# Redesigning a minibinder against NusB, one change at a time

The target is the transcription antitermination protein NusB from Leptotrichiaceae.

Target sequence: MTQREVRNEIFKILFEHEVVNSDIIARKDEVLETLKISNSKREFLENYLNNFMLNESEIIEKIKEKIKGWTFSRLATPEKVILKMAFFEILFEKVGHEIVINEAVELSKVYGDEKTKTFINGILADLIKDIDK

Starting binder sequence: SEEDEVLERLLRAYARKSRSPEDMVRRLIEQFSSEEELRRELERALREVRGKSKEEVGREVLRKIKEFARREGQYEMFLEVVRGHAERMRRQ

Structure prediction before any mutation:
């Protein structure tokens, strides 16, 4: 199982959470029972979701600072999840910015459309610009 | 249709666990709380629940969920998520 495939599984768990307010930890445990995954990738997925949950409120707050007002609540579900993942990775996990943008674009290609990609790119570029100040 | 079957399964699961039409809508509001627009539509349905059966409320909620899902542009993934959720509820 590749690292990108692991990130796709993370996206699906967070998508479920966004739609039906599922218990991320319980769903993670169920999903891991069915995956053929190395110990290192299992640990990556578990740590990702645990740390995401600890910071979800702040992640949402940071997104709302960038996309002004009530626009976040009107985003399509894939856009919300991709932004949450990207902001989490940049702000809390300190993942390299180019890596985060590239992976967010790949998720946009799978779960969104051309407008999704352009929108995600624009917001992440603006976030990075503020960090680099 | 497949769409109707998935959503009816969800509503049957909630109806089985709920004591009243009001209780059913409150549970659905809790479940979909992260989707603010859907939550608001369900809250509106809750204010209009008096005098209605679970079946009547179920049809109204079904229509609201379908309209929301079609707007999302990832309708098949939405239905898959709902199907899995309904199945997990049945096991509880």
């Amino acid at each position: 199982m590749t690292q990108r495939e692991v990130r796709n599984e993370i996206f699906k768990i967070l998508f479920e959470h966004e739609v039906v307010n599922s218990d991320i930890i319980a769903r993670k445990d169920e999903v891991l029972e069915t995956l053929k995954i190395s110990n290192s990738k299992r640990e990556f997925l578990e740590n990702y979701l645990n740390n995401f949950m600890l910071n979800e409120s702040e992640i949402i707050e940071k997104i709302k600072e960038k996309i002004k007002g009530w626009t976040f609540s009107r985003l399509a579900t894939p856009e919300k999840v991709i932004l949450k993942m990207a902001f989490f990775e940049i702000l809390f996990e300190k993942v390299g910015h180019e890596i985060v943008i590239n992976e967010a674009v790949e998720l946009s290609k799978v779960y969104g459309d051309e407008k999704t990609k352009t929108f995600i790119n624009g917001i992440l570029a603006d976030l990075i610009k503020d960090i680099d100040k | 249709s497949e769409e109707d079957e998935v959503l009816e399964r969800l509503l049957r699961a909630y109806a089985r666990k709920s004591r009243s039409p009001e209780d059913m809508v409150r549970r659905l509001i809790e479940q979909f709380s992260s989707e603010e627009e859907l939550r608001r539509e369900l809250e509106r349905a809750l204010r209009e629940v008096r005098g209605k059966s679970k079946e009547e409320v179920g049809r109204e909620v079904l229509r609201k969920i379908k309209e929301f899902a079609r707007r999302e542009g990832q309708y098949e993934m939405f239905l898959e998520v709902v199907r899995g959720h309904a199945e997990r509820m049945r096991r509880q």

The structures and the outcomes below are all computed: they express how good an interface is predicted to be, and no experiment stands behind them.

## 1. M to F at position 77

The first incumbent is the starting binder, and the change is M to F at position 77. It ranks worse, so the incumbent stays. M77 sits on the binder's helix 5, where it nestles against the target's F11, K12, F15 and Y111. With F there, the model settles on no trustworthy placement, so the new contacts can't be read. F is as greasy as M, but its ring is rigid and bulky, which may suit this spot less well than a slim, flexible chain.

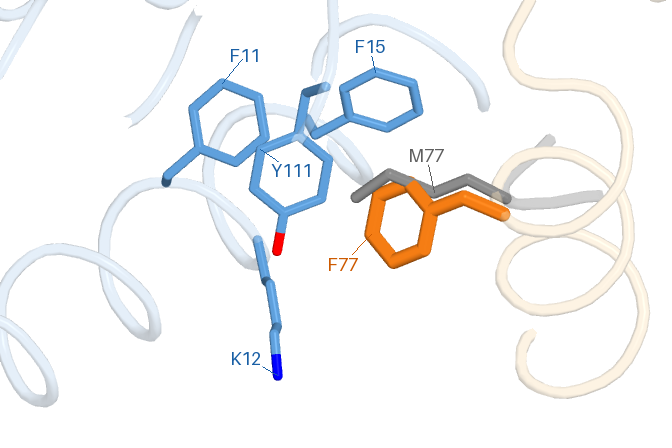
M to F at binder position 77, with the old side chain in gray, the new one in orange and the target's F11, K12, F15 and Y111 in blue. Throughout, dashed lines are the polar contacts of just the one model drawn; a bond that most other predictions lack is treated as absent in the text.

## 2. M to Q at position 77

Here the same M77 becomes Q. Predicted binding is weaker, and the starting binder remains the incumbent. The contacts at stake are again those with the target's F11, K12, F15 and Y111, three of them aromatic. Q is close to M in length but ends in a polar amide, a likely poor match for such greasy company. The variant's own pose is too uncertain to show what Q touches.

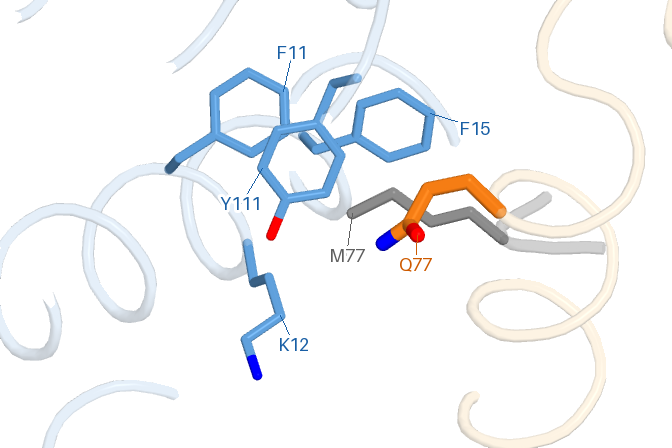
M to Q at binder position 77, beside the target's F11, K12, F15 and Y111.

## 3. F to P at position 32

This step puts P in place of F at position 32. The change is expected to hurt, and it is not carried forward. F32 lies on the binder's helix 2 and rests its ring on the target's V19 and V20. P gives up that aromatic ring and also fits poorly inside a helix, so the local backbone may suffer too. No reliable arrangement emerges for the variant, which leaves this an inference.

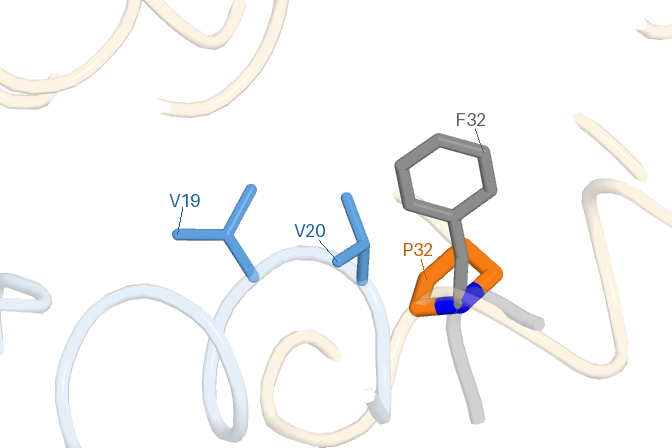
F to P at binder position 32, facing the target's V19 and V20.

## 4. F to E at position 78

At position 78, F becomes E. The variant is predicted to destabilize the complex, and the incumbent is unchanged. F78, on helix 5, lies against the target's V19, a purely greasy contact. E swaps the ring for a negative charge, which V19 can't repay. That probably accounts for the loss, although the model offers no dependable view of where E goes.

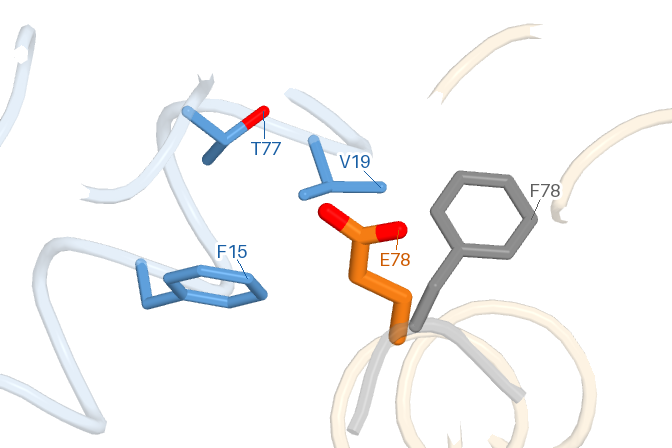
F to E at binder position 78, near the target's F15, V19 and T77.

## 5. Q to L at position 74

Now Q74, in a loop of the binder, changes to L. It ranks worse than the incumbent and is dropped. Q74 does two jobs: it lies against the target's P78 and Y111, and its side chain hydrogen-bonds to the backbone of Y111. L is similar in size and could still offer greasy contact, but it can't form that hydrogen bond, which is the likeliest cost. The variant's pose is not clear enough to confirm this.

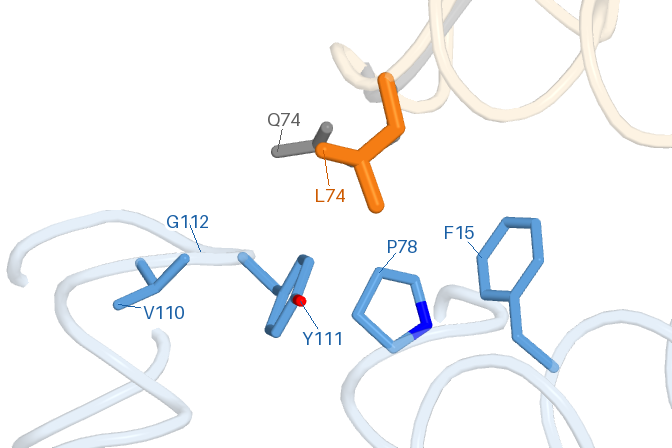
Q to L at binder position 74, near the target's P78 and Y111.

## 6. Q to E at position 31

The change is Q to E at position 31. Predicted binding is weaker, so Q stays. Q31, on helix 2, touches the target's V20 and hydrogen-bonds to that residue's backbone through its side chain, while its own backbone pairs with the backbone of the target's N21. E has nearly the same size but carries a negative charge in place of the neutral amide, and that charge may be unwelcome here. The new contacts remain unresolved.

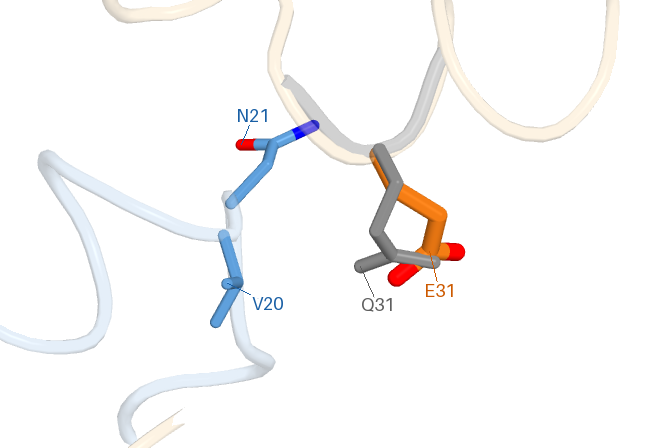
Q to E at binder position 31, laid onto the earlier design's pose beside the target's V20 and N21.

## 7. R to H at position 88

R88 becomes H in this step. The change is expected to hurt, and the incumbent holds. R88 is on helix 5 and lies along the target's R27, even though the two carry like charges. Removing a repulsion might seem helpful, yet H is shorter and mostly uncharged, so lost reach may matter more. The variant's placement is too unsure to say what H contacts.

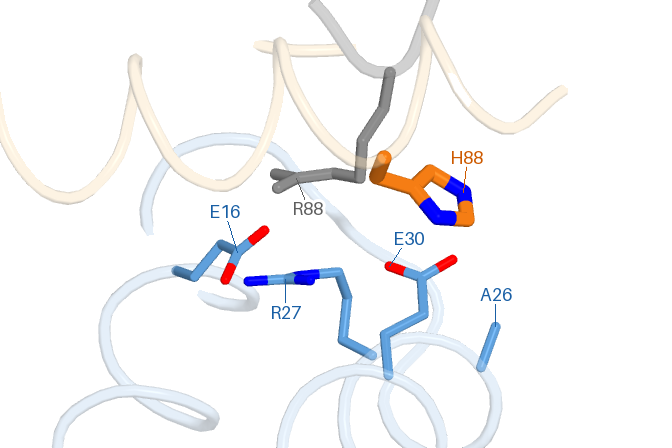
R to H at binder position 88, near the target's E16, A26, R27 and E30.

## 8. M to H at position 77

Position 77 returns, this time with M changed to H. The variant ranks worse, and M77 stays. What it puts at risk is the same set of contacts with the target's F11, K12, F15 and Y111. H combines a rigid ring with polar character, and either trait could count against it in this greasy setting. Here too, the model commits to no pose for the new side chain.

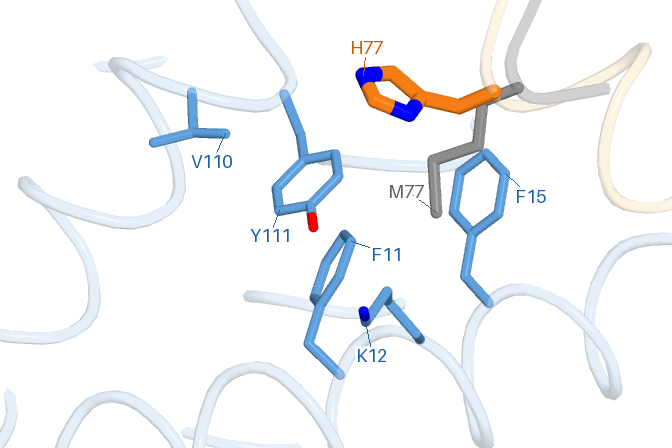
M to H at binder position 77, near the target's F11, K12, F15 and Y111.

## 9. E to Q at position 72

The change is E to Q at position 72, in a binder loop. Predicted binding is stronger, and the variant becomes the new incumbent. E72 hydrogen-bonds through its side chain to the target's T77, reaching both that residue's side chain and its backbone. Q72 keeps both bonds, so the contacts don't explain the gain. The two side chains are nearly equal in size. What differs is the negative charge, and its removal may be what helps.

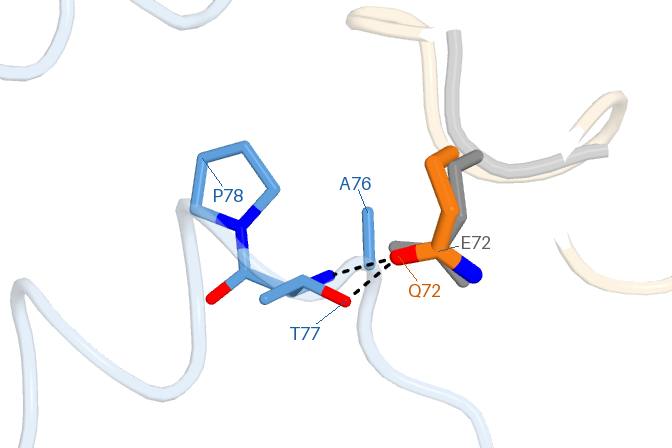
E to Q at binder position 72, beside the target's A76, T77 and P78.

## 10. Q to R at position 31

Starting from the incumbent with Q72, Q31 changes to R. The variant ranks better and is carried forward. R31 keeps what Q31 had: contact with the target's V20, a side-chain hydrogen bond to V20's backbone, and backbone pairing with N21. Its side chain also gains a hydrogen bond to the backbone of N21. Next door, the backbone of the binder's E30 loses its own bond to N21. The longer, positively charged side chain seems to offer more than that costs.

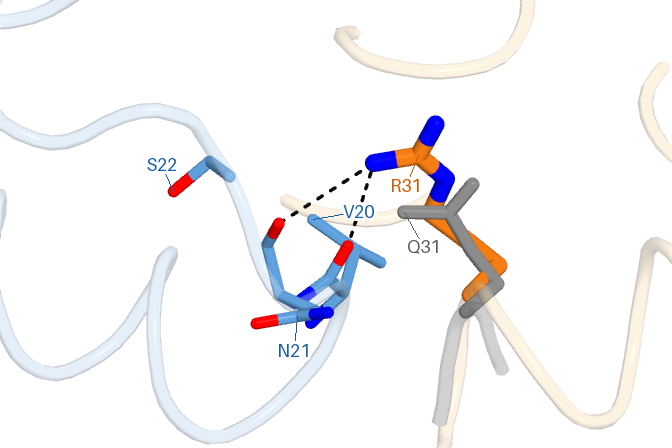
Q to R at binder position 31, reaching the target's V20, N21 and S22.

## 11. F to L at position 32

In the incumbent, which now has R31 and Q72, F32 becomes L. The change is predicted to destabilize the complex, and F is kept. F32 lies on the target's V19 and V20, while L32 reaches only V20. Nearby, the binder's S34 gains a hydrogen bond to the backbone of the target's E18, but E35 no longer rests against E18. L is greasy too, so its smaller, non-aromatic side chain is the probable weakness.

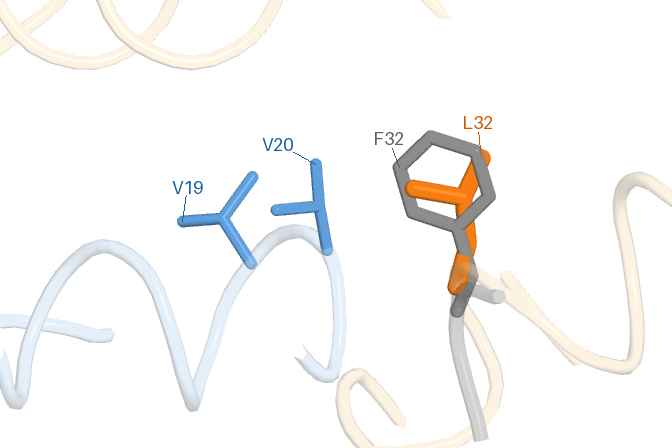
F to L at binder position 32, facing the target's V19 and V20.

## 12. R to E at position 44

This step turns R44 into E. The variant ranks about level with the incumbent, which stays in place. R44 is on helix 3 and has no lasting contact with the target, and neither does E44. Reversing the charge is a drastic change in chemistry, but at this distance from the target it appears to matter little.

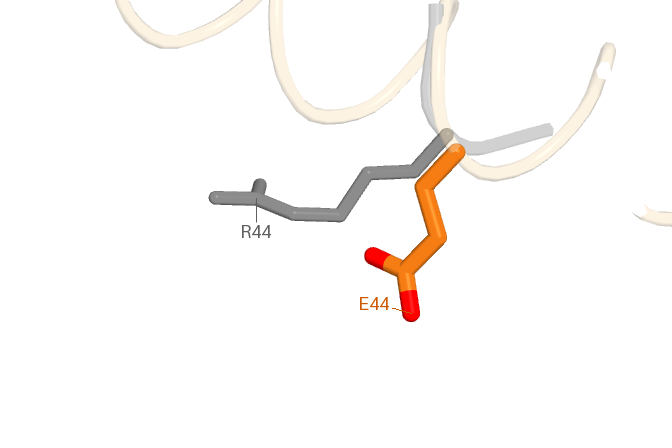
R to E at binder position 44, with no target residue close enough to be drawn.

## 13. F to Y at position 32

F32 now changes to Y. Predicted binding is much weaker, and the incumbent keeps F. Y32 still touches both of the target's V19 and V20, as F32 does. Beside it, the binder's S34 trades its packing against the target's E18 for a hydrogen bond to E18's backbone. These contacts don't account for so large a loss. Y does add a polar hydroxyl to the ring, which may sit badly against two valines.

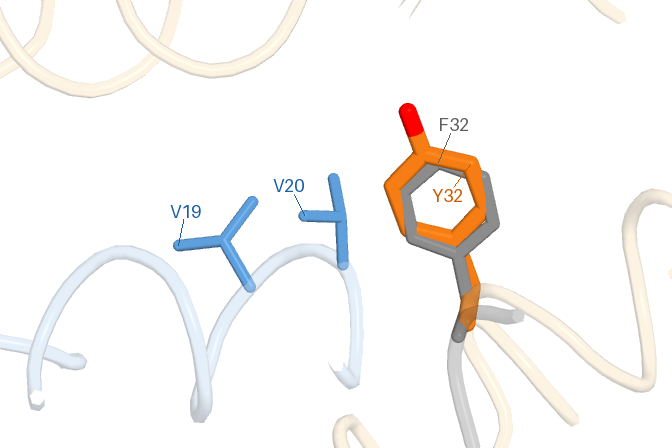
F to Y at binder position 32, facing the target's V19 and V20.

## 14. R to N at position 88

Here R88 becomes N. The variant ranks worse and goes no further. R88 lies against the target's R27, while N88 keeps no lasting contact with the target at all. On helix 2, R31 also loses its backbone pairing with the target's N21. N is short and uncharged, so, as with H in step 7, too little reach is a plausible cause.

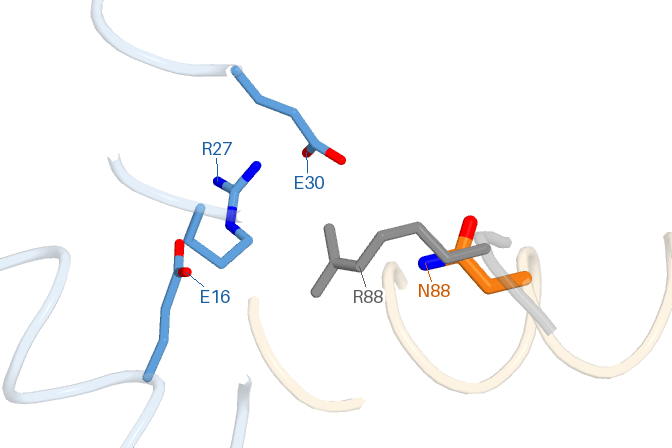
R to N at binder position 88, near the target's E16, R27 and E30.

## 15. S to H at position 34

S34, in a binder loop, changes to H. The change is expected to help, and the variant becomes the incumbent. S34 only rests against the target's E18. H34 keeps that contact, adds packing on H17 and N21, and hydrogen-bonds to both of them through its side chain; its backbone also bonds to the target's K80. In exchange, the binder's F32 loses touch with V20. A larger, polar ring probably has more to offer this polar patch than a small S.

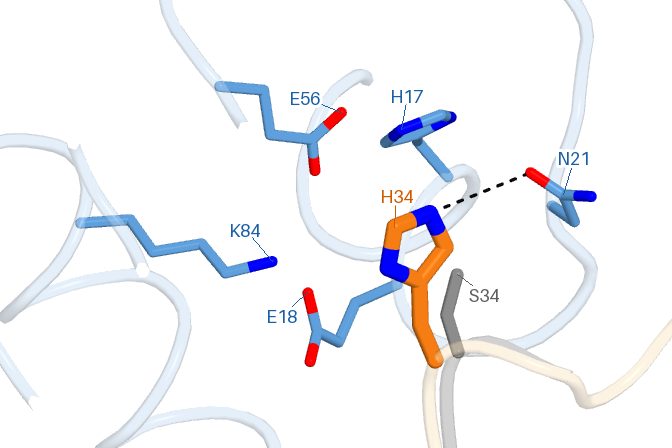
S to H at binder position 34, among the target's H17, E18 and N21.

## 16. F to H at position 78

With H34 now part of the incumbent, F78 changes to H. Predicted binding is weaker, and F78 stays. H78 actually touches more than F78 does: it meets the target's F15, V19 and T77 and hydrogen-bonds to T77, and the binder's F32 regains V20. Elsewhere, however, H34 loses its backbone bond to K80, and E35 loses both its contact with E18 and its hydrogen bond to T77. A polar ring in a greasy spot may be part of the cost.

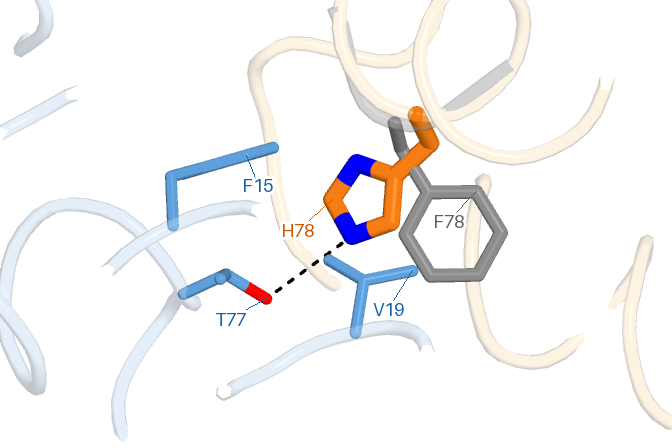
F to H at binder position 78, near the target's F15, V19 and T77.

## 17. F to L at position 32

F to L at position 32 is tried once more, now in the incumbent with H34. It ranks far worse, and F remains. F32 touches the target's V19 in this background, whereas L32 touches V20 instead. The binder's H34 loses its backbone bond to K80, and E35 no longer packs against E18 or T77. As in step 11, a smaller side chain without a ring seems a poor substitute.

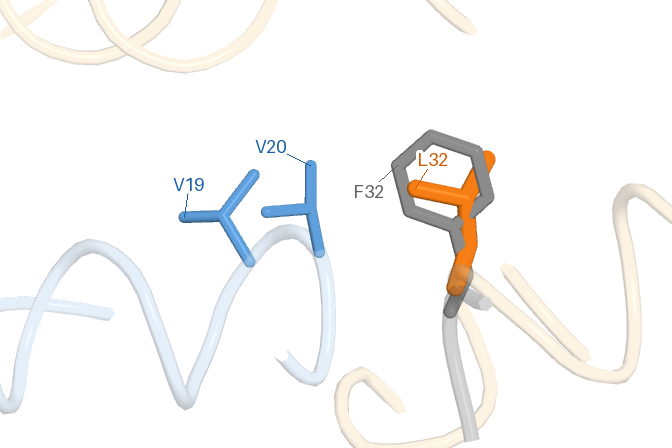
F to L at binder position 32 in the later incumbent, facing the target's V19 and V20.

## 18. V to A at position 49

The change is V to A at position 49, in a binder loop. Predicted binding is essentially unchanged, and the incumbent stands. Neither V49 nor A49 makes any lasting contact with the target, so trimming this side chain leaves the interface with little to lose.

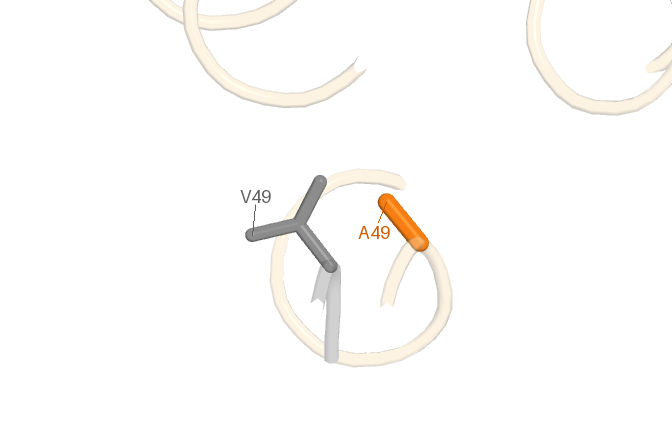
V to A at binder position 49, with no target residue close enough to be drawn.

## The final design

The best design overall is the incumbent from step 15, which carries R31, H34 and Q72. It ranks far better than the starting binder, and its modelled interface is a confident one.

Final binder sequence: SEEDEVLERLLRAYARKSRSPEDMVRRLIERFSHEEELRRELERALREVRGKSKEEVGREVLRKIKEFARRQGQYEMFLEVVRGHAERMRRQ

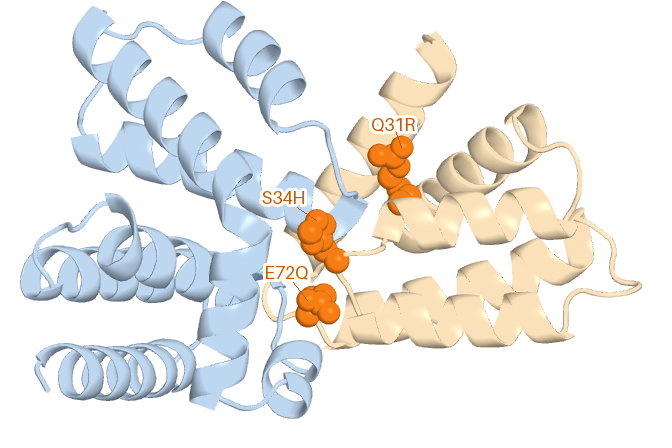
The whole final complex, with the target in pale blue, the binder in pale orange and the changed side chains as orange spheres.

## What this target wants from a binder

The predictions favor a greasy core on the binder. Position 77 wants M against the target's F11, K12, F15 and Y111; F, Q and H all rank worse there. Positions 32 and 78 want F near V19. At 32, avoid P, L and even Y; at 78, avoid E and H.

Around that core, the predictions favor side chains that can hydrogen-bond. Position 31 does best with a long, positive R near V20 and N21, and a negative E is disfavored. Position 34 gains from H, which meets H17, E18 and N21. Position 72 prefers neutral Q to E beside T77, for reasons the contacts leave open. Position 74 should keep Q, since L can't bond to the backbone of Y111.

At position 88, keep the long R despite the target's R27 nearby, because the shorter H and N both rank worse. Positions 44 and 49, away from the target, tolerate the one change tried at each, so effort is better spent where the binder meets the target.